Fitting a nanobody to an acidic face of a BrnT toxin

The target, a BrnT family toxin, posed a problem of mixed chemistry. The site combined acidic side chains, exposed backbone and small hydrophobic patches. A binder covering such a surface displaces water from polar groups and has to offer them something in return.

Target sequence: MNDYEWDESKRLSNVAKHRIDFAAVNEFEWETAHAEESDRYGEIRYAATGYIGSRLHRVIYTIRGDRKRIISIRKASPREMREYAQA

Starting nanobody: QVQLVESGGGLVQTGDSLRLSCAASGRTFRFYAVGWFRQAPGKERELVAAIGPSGRSTYYADFAKGRFTISRDNAKNMLYLRMSSLKPEDTAVYYCAAKPGGIRSLMSDRARYWGQGTQVTVSS

The predicted pose of the binder on its target:
């Protein structure tokens, strides 16, 4: 069973902008990720920093039904890397 | 979102064992790091043990190492804490807590979701 879902147009946009396919989330290390929440217009969004391979990435998602709905994936910023290291 | 309900607390004697349970609601329990915190009267709430979303990662506070075991069952939406060799200083209200992400989220940040707590009292 797949734990993830996404809008196909957002997947293509993410590839164009960040050169990362949402399918990369299958390699994301959730066990050691650091995640935080923000409230967006009554919807809770999550921002997780964690490894894909040897590089820290930032995954934005919501939880929908029984799946994570992926909104964006990119390499982590220097600030996000520092915050991860401090955790 | 997730709702958490603890059970299994009670009055026990020094040296006894006790198993705490935490029942979680909903179909997304597996997406949360979960853990146990405790708070004795007049003290700050402190992390006892934590376990990652898949159960592969665990953390124990120094006072819990060797005496307490955290586990989870994602199929049943349950979190457990088995406590052995209990001491009077373990007396506290024990809380189940959850946060999205991995075990680092629970160790560094305040958890988003909390149960109401279950009292554990250990007498001499």
């Amino acid at each position: 069973m797949n734990d993830y879902e996404w809008d196909e147009s957002k997947r293509l946009s993410n590839v164009a902008k960040h050169r990362i396919d949402f399918a990369a989330v299958n390699e994301f290390e959730w066990e050691t990720a650091h995640a935080e929440e923000s409230d967006r217009y009554g919807e809770i969004r999550y921002a997780a920093t964690g490894y894909i391979g040897s590089r820290l990435h930032r995954v934005i998602y919501t939880i929908r039904g029984d799946r994570k709905r992926i909104i964006s994936i990119r390499k982590a910023s220097p600030r996000e890397m520092r915050e991860y290291a401090q955790a | 979102q997730v709702q958490l309900v603890e059970s299994g607390g009670g009055l026990v004697q020094t040296g006894d064992s006790l198993r705490l349970s935490c029942a979680a609601s909903g179909r997304t329990f597996r997406f949360y790091a979960v853990g146990w915190f405790r708070q004795a009267p007049g003290k700050e709430r402190e992390l006892v043990a934590a376990i990652g979303p898949s159960g592969r990662s665990t953390y124990y506070a120094d006072f819990a190492k060797g005496r307490f075991t955290i586990s989870r069952d994602n199929a049943k939406n349950m979190l457990y804490l088995r406590m052995s060799s209990l001491k009077p200083e373990d007396t506290a209200v024990y809380y189940c807590a959850a946060k999205p992400g991995g075990i680092r989220s629970l160790m560094s940040d305040r958890a988003r979701y909390w149960g109401q707590g279950t009292q554990v009292t250990v007498s001499s």

Residues are numbered sequentially along each chain, not by an antibody scheme. All structures and outcomes here were predicted rather than measured, and real binding may differ.

In the starting model, the binder's CDR1 lay against target D3, I63 and D66 to K68, while CDR2 gathered around target E31. CDR3 followed the target from W30 to E37 and reached its C-terminal end. Each mutant was made from the baseline, the best design so far, and compared with it.

The mutation L to R at position 106, in CDR3, was favored by the calculation and entered the baseline. Neither side chain touched the target steadily, and binder S105 lost a hydrogen bond to the backbone of target A35. The contacts did not explain the gain, though added positive charge might suit an acidic surface.

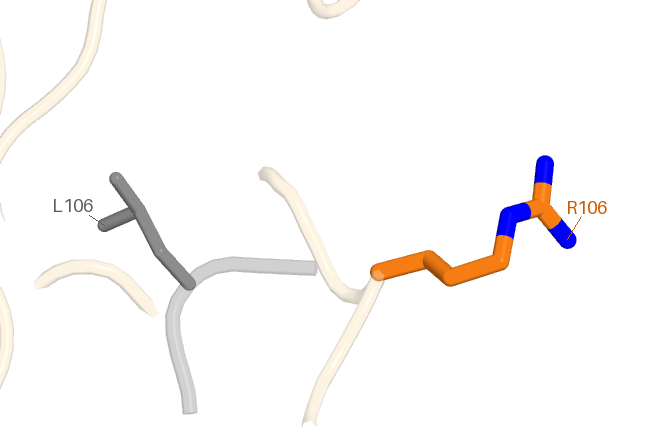
L to R at position 106, with the old binder laid onto the new pose and the old side chain gray, the new orange, and no target residue (blue in the close-ups) near enough to draw. In every panel, a dashed line is a polar contact in that particular model; some don't hold up in repeat predictions, and the text doesn't count them.

Changing S to G at position 54, in CDR2, left predicted affinity about level. The side-chain hydrogen bond to target E31 disappeared, but the backbone one stayed and binder R56 gained a salt bridge to E31, perhaps compensating. Serine was kept.

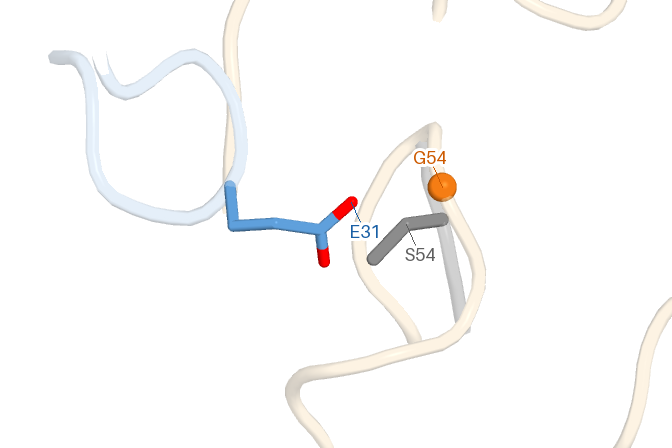
S to G at position 54, with target E31.

With R to P at position 112, in CDR3, predicted affinity increased. Proline gave up arginine's salt bridge to target E37 but still rested against it, and neighboring binder Y113 gained a hydrogen bond to E37. The rigid ring may have helped position that tyrosine. The baseline now carried R106 and P112.

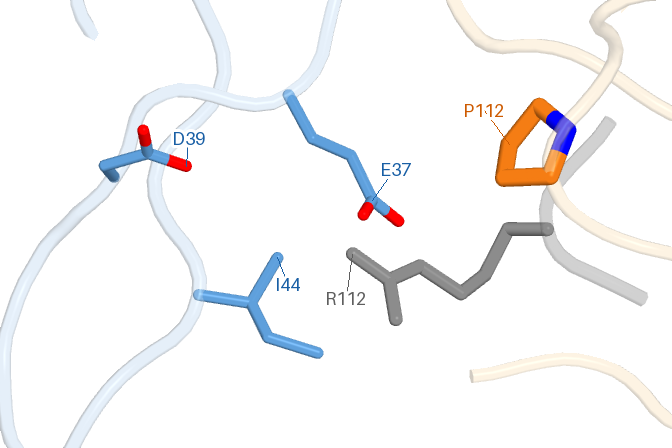
R to P at position 112, with target E37, D39 and I44.

The mutant with R to L at position 104, in CDR3, scored far below the baseline. Arginine had lain against target T32 and Y84 and hydrogen bonded to the backbone of Y84 and A87. Leucine, shorter and without side-chain donors, held no steady contact, and binder P112 and Y113 also lost touch with target E37.

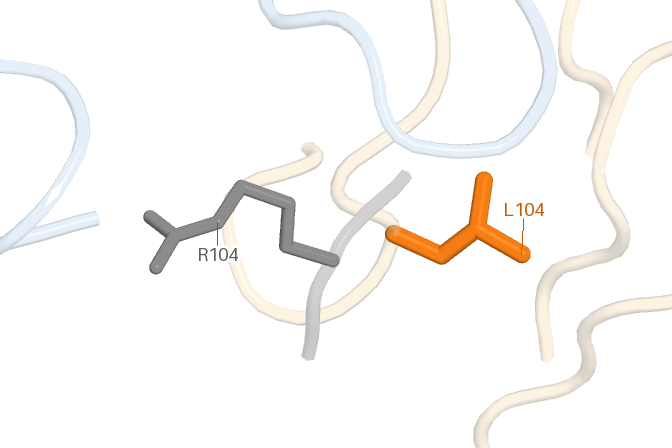
R to L at position 104, with the old binder laid onto the new pose and no target residue near enough to draw.

In CDR2, P to Q at position 53 was disfavored by the calculation. Proline had packed against target E31, whereas glutamine leaned on W30 and made a backbone hydrogen bond to E31. That bond apparently did not make up for the ring's fit or rigidity.

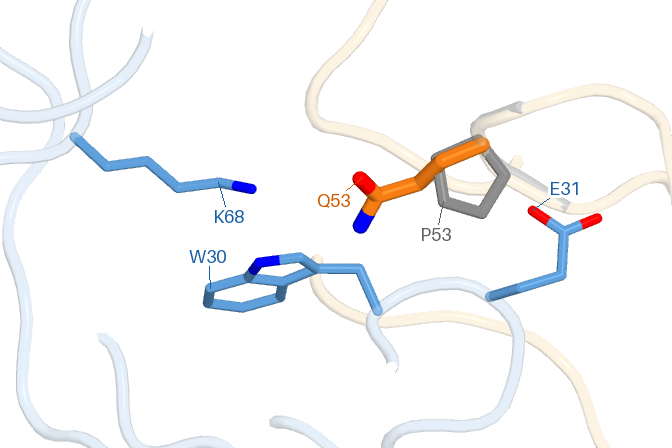
P to Q at position 53, with target W30, E31 and K68.

Predicted affinity decreased with P to T at position 100, in CDR3. Proline had nestled against target A35, E36 and Y46, while threonine reached only Y46, suggesting a poorer fit to this stretch of strand.

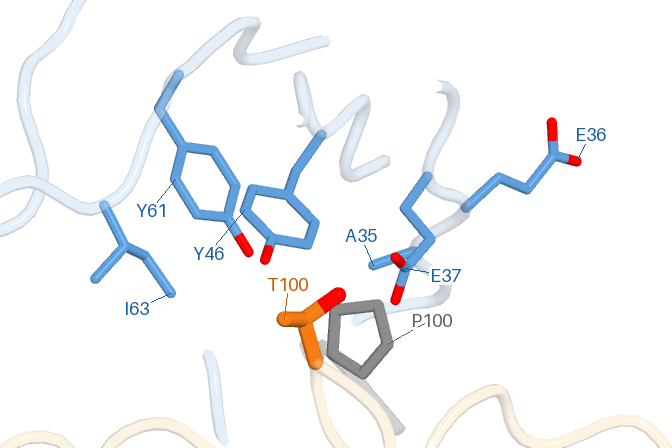
P to T at position 100, with target A35, E36, E37 and Y46.

The I to N mutant at position 103, in CDR3, was expected to be a weaker binder. Its backbone hydrogen bond to target E31 survived, but binder R104 gained contact with target A33 and H34 and lost its bond to A87. Isoleucine may have mattered indirectly, by shaping the loop.

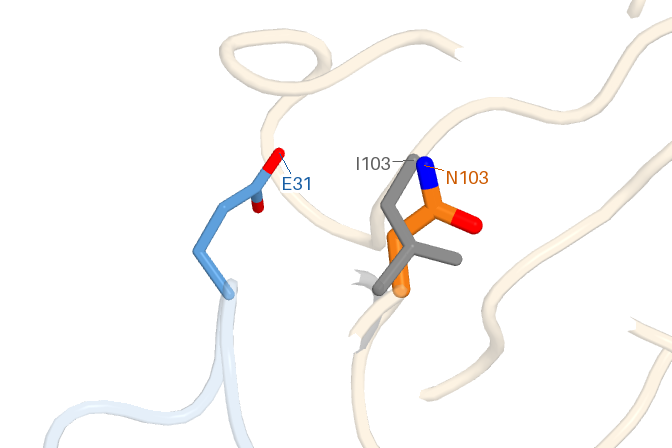
I to N at position 103, with target E31.

The calculation strongly disfavored G to Q at position 102, in CDR3. Glycine had formed backbone-to-backbone hydrogen bonds with target W30 and A33. Glutamine kept the A33 bond and touched T32, but binder I103 lost its bond to E31 and R104 its bond to Y84. A side chain here probably crowded the closely paired backbones.

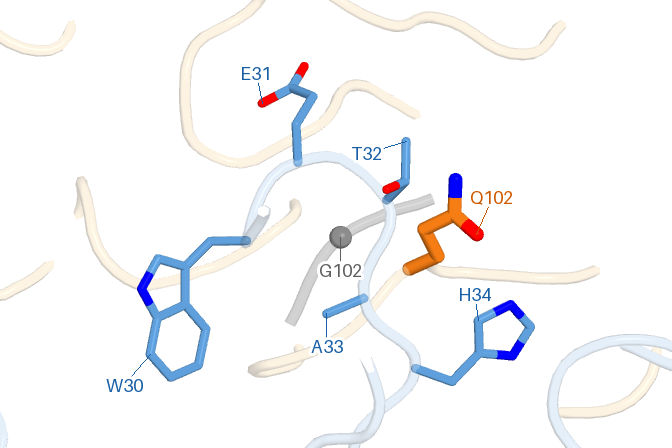
G to Q at position 102, with target W30 through H34.

In CDR1, F to H at position 31 scored below the baseline. Phenylalanine had contacted target D3, I63, D66, R67 and K68. Histidine kept the middle three and hydrogen bonded to K68 and the G65 backbone, but lost D3. The patch seemed to prefer a larger, less polar ring over extra hydrogen bonds.

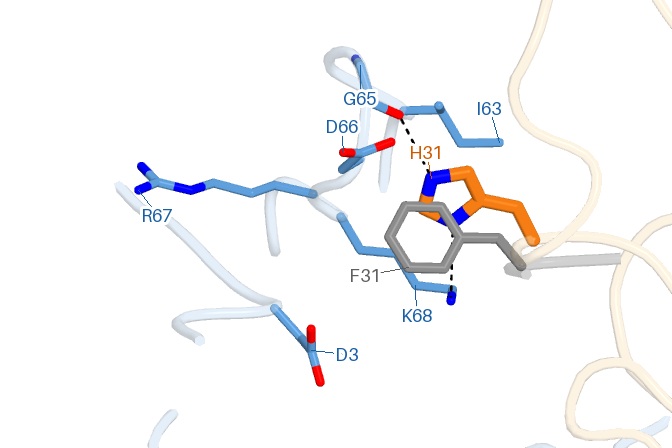
F to H at position 31, with target D3, I63 and G65 through K68.

Y to H at position 113, at the end of CDR3, made little difference to predicted affinity. Tyrosine had hydrogen bonded to target E37 and Y46. Histidine bonded to and packed against E37 alone, which apparently sufficed. Tyrosine stayed.

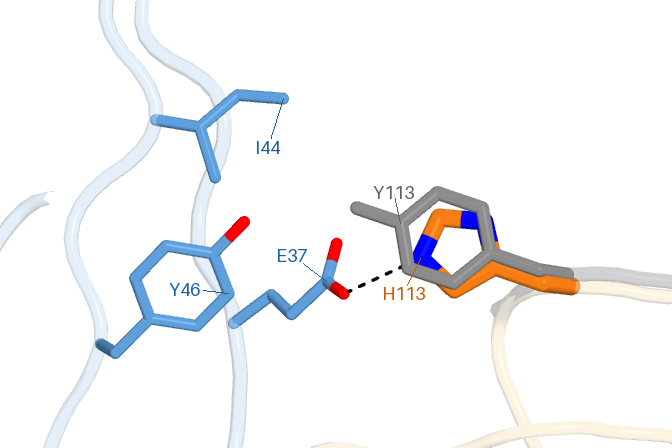
Y to H at position 113, with target E37, I44 and Y46.

The mutant with S to T at position 57, in CDR2, scored about even with the baseline and was not adopted. Threonine retained serine's packing and backbone hydrogen bond with target E31 and added a side-chain bond. With several donors already around that glutamate, another may have offered little.

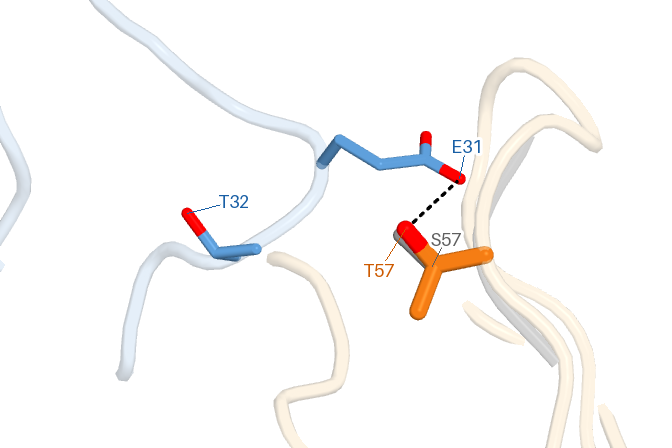
S to T at position 57, with target E31 and T32.

Predicted affinity decreased sharply for G to D at position 102. Aspartate sat against target A33 and H34, but both of glycine's backbone bonds vanished, as did the one from binder I103 to target E31. Since neutral glutamine also fared badly, having a side chain was probably the shared problem, with negative charge a possible extra cost.

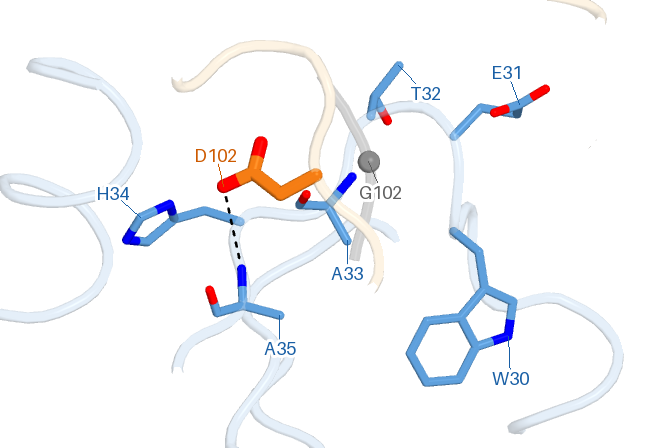
G to D at position 102, with target W30 through A35.

The calculation was indifferent to R to K at position 56, in CDR2. Lysine preserved the positive charge, the packing against target E31 and the backbone hydrogen bond to it. Arginine remained in the baseline.

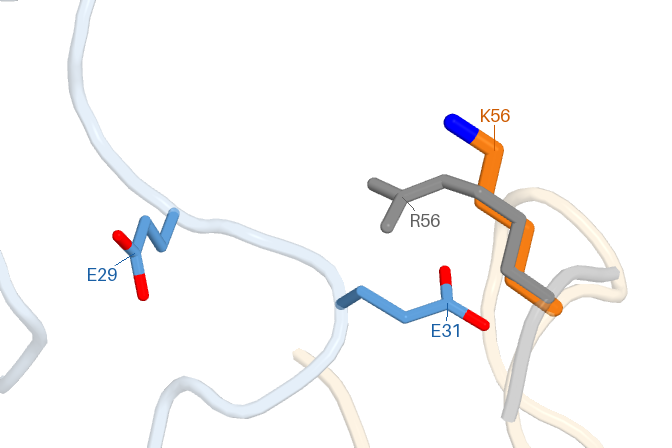
R to K at position 56, with target E29 and E31.

P to W at position 100 was expected to give a weaker binder. Tryptophan kept target Y46 and reached I63 but lost A35 and E36, while binder T28 and Y32 lost their own contact with I63. Like threonine, it missed part of proline's footprint, and its bulk may also have displaced CDR1.

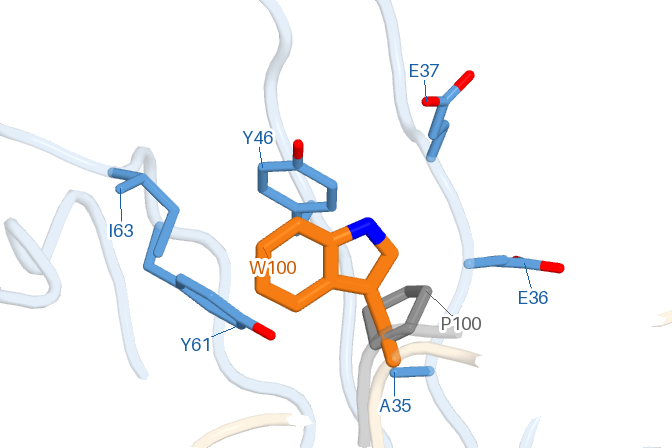
P to W at position 100, with target A35, E36, Y46 and I63.

The P to N mutant at position 53 scored below the baseline. Asparagine exchanged proline's packing on target E31 for hydrogen bonds to that residue. Both amides tried here thus added polar contacts without benefit, which pointed to the value of proline's shape.

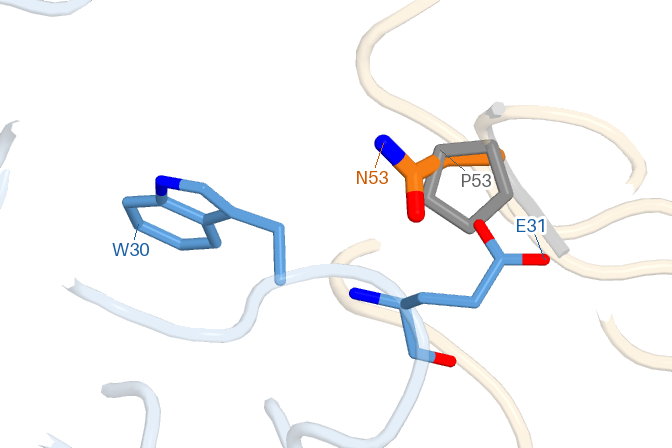
P to N at position 53, with target W30 and E31.

With F to L at position 31, predicted affinity decreased steeply. Leucine retained only target I63 from phenylalanine's broad patch, and binder Y32, P112 and Y113 lost contacts too. Alongside the milder loss with histidine, this suggested that a flat ring mattered more than hydrophobicity alone.

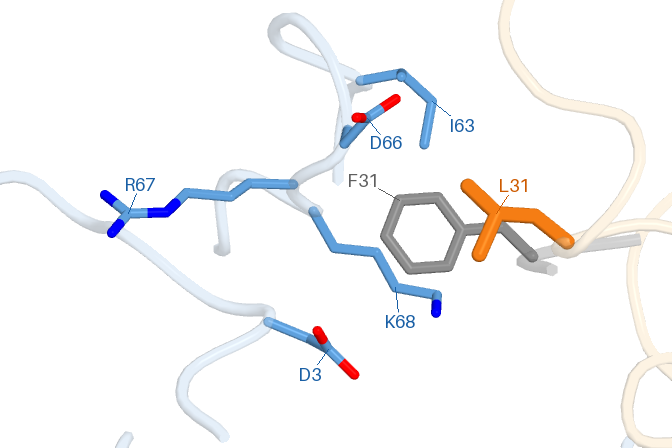
F to L at position 31, with target D3, I63, D66, R67 and K68.

I to P at position 103 was heavily disfavored by the calculation. The backbone hydrogen bond to target E31 was gone, leaving only a glancing contact. Proline has no backbone NH to donate, which probably explained why it fared worse than asparagine.

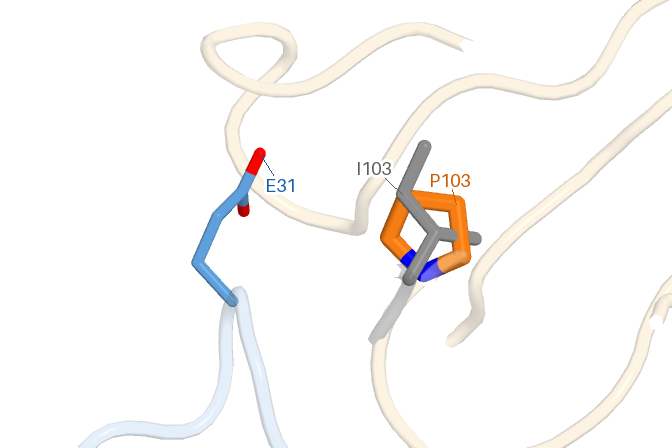
I to P at position 103, with target E31.

R to I at position 104 scored below the baseline. Isoleucine packed against target H34, Y84 and A87, and binder S105 picked up a bond to the A87 backbone, but arginine's hydrogen bonds were lost. Retained packing may explain the smaller penalty than with leucine, though neither could replace a long hydrogen bond donor.

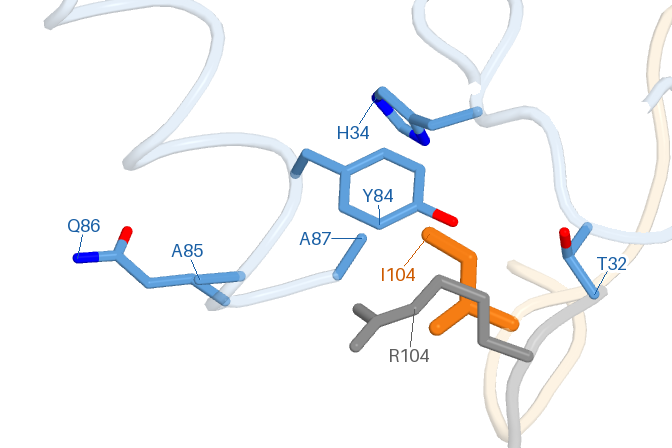
R to I at position 104, with target T32, H34 and Y84 through A87.

The best design overall carried two mutations, L to R at position 106 and R to P at position 112. It scored far above the starting nanobody, and its interface was predicted with confidence.

Final sequence: QVQLVESGGGLVQTGDSLRLSCAASGRTFRFYAVGWFRQAPGKERELVAAIGPSGRSTYYADFAKGRFTISRDNAKNMLYLRMSSLKPEDTAVYYCAAKPGGIRSRMSDRAPYWGQGTQVTVSS

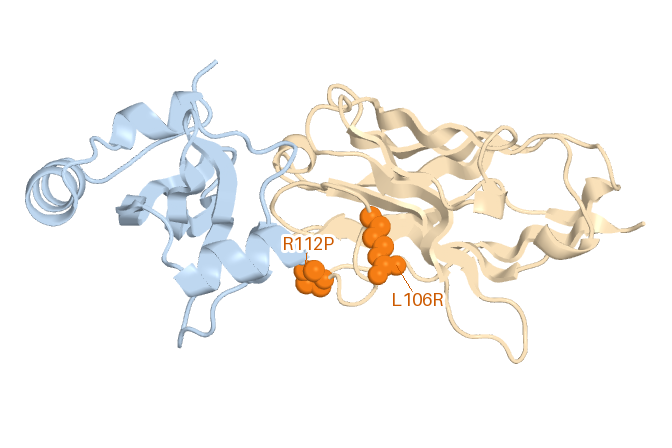
The final complex, with the target pale blue, the binder pale orange and the mutated side chains as orange spheres.

Against this target, the predictions favored a CDR3 that paired its backbone with target W30, E31 and A33, using glycine at binder position 102 and isoleucine, with its free backbone NH, at 103. They favored arginine at 104 to bond to the target's C-terminal backbone, and phenylalanine at 31 to cover the patch around target I63 and D66 to K68. Proline was preferred at binder positions 53, 100 and 112, against target E31, A35/E36/Y46 and E37 respectively. Arginine was favored at 106 without a steady contact, while 54, 56, 57 and 113 tolerated the modest changes tried.

The predictions argued against side chains at 102, proline or asparagine at 103, aliphatic replacements at 31 or 104, and trading well-fitted rings for extra hydrogen bonds. Even on this acidic surface, they tended to favor shape and backbone pairing over additional polar contacts.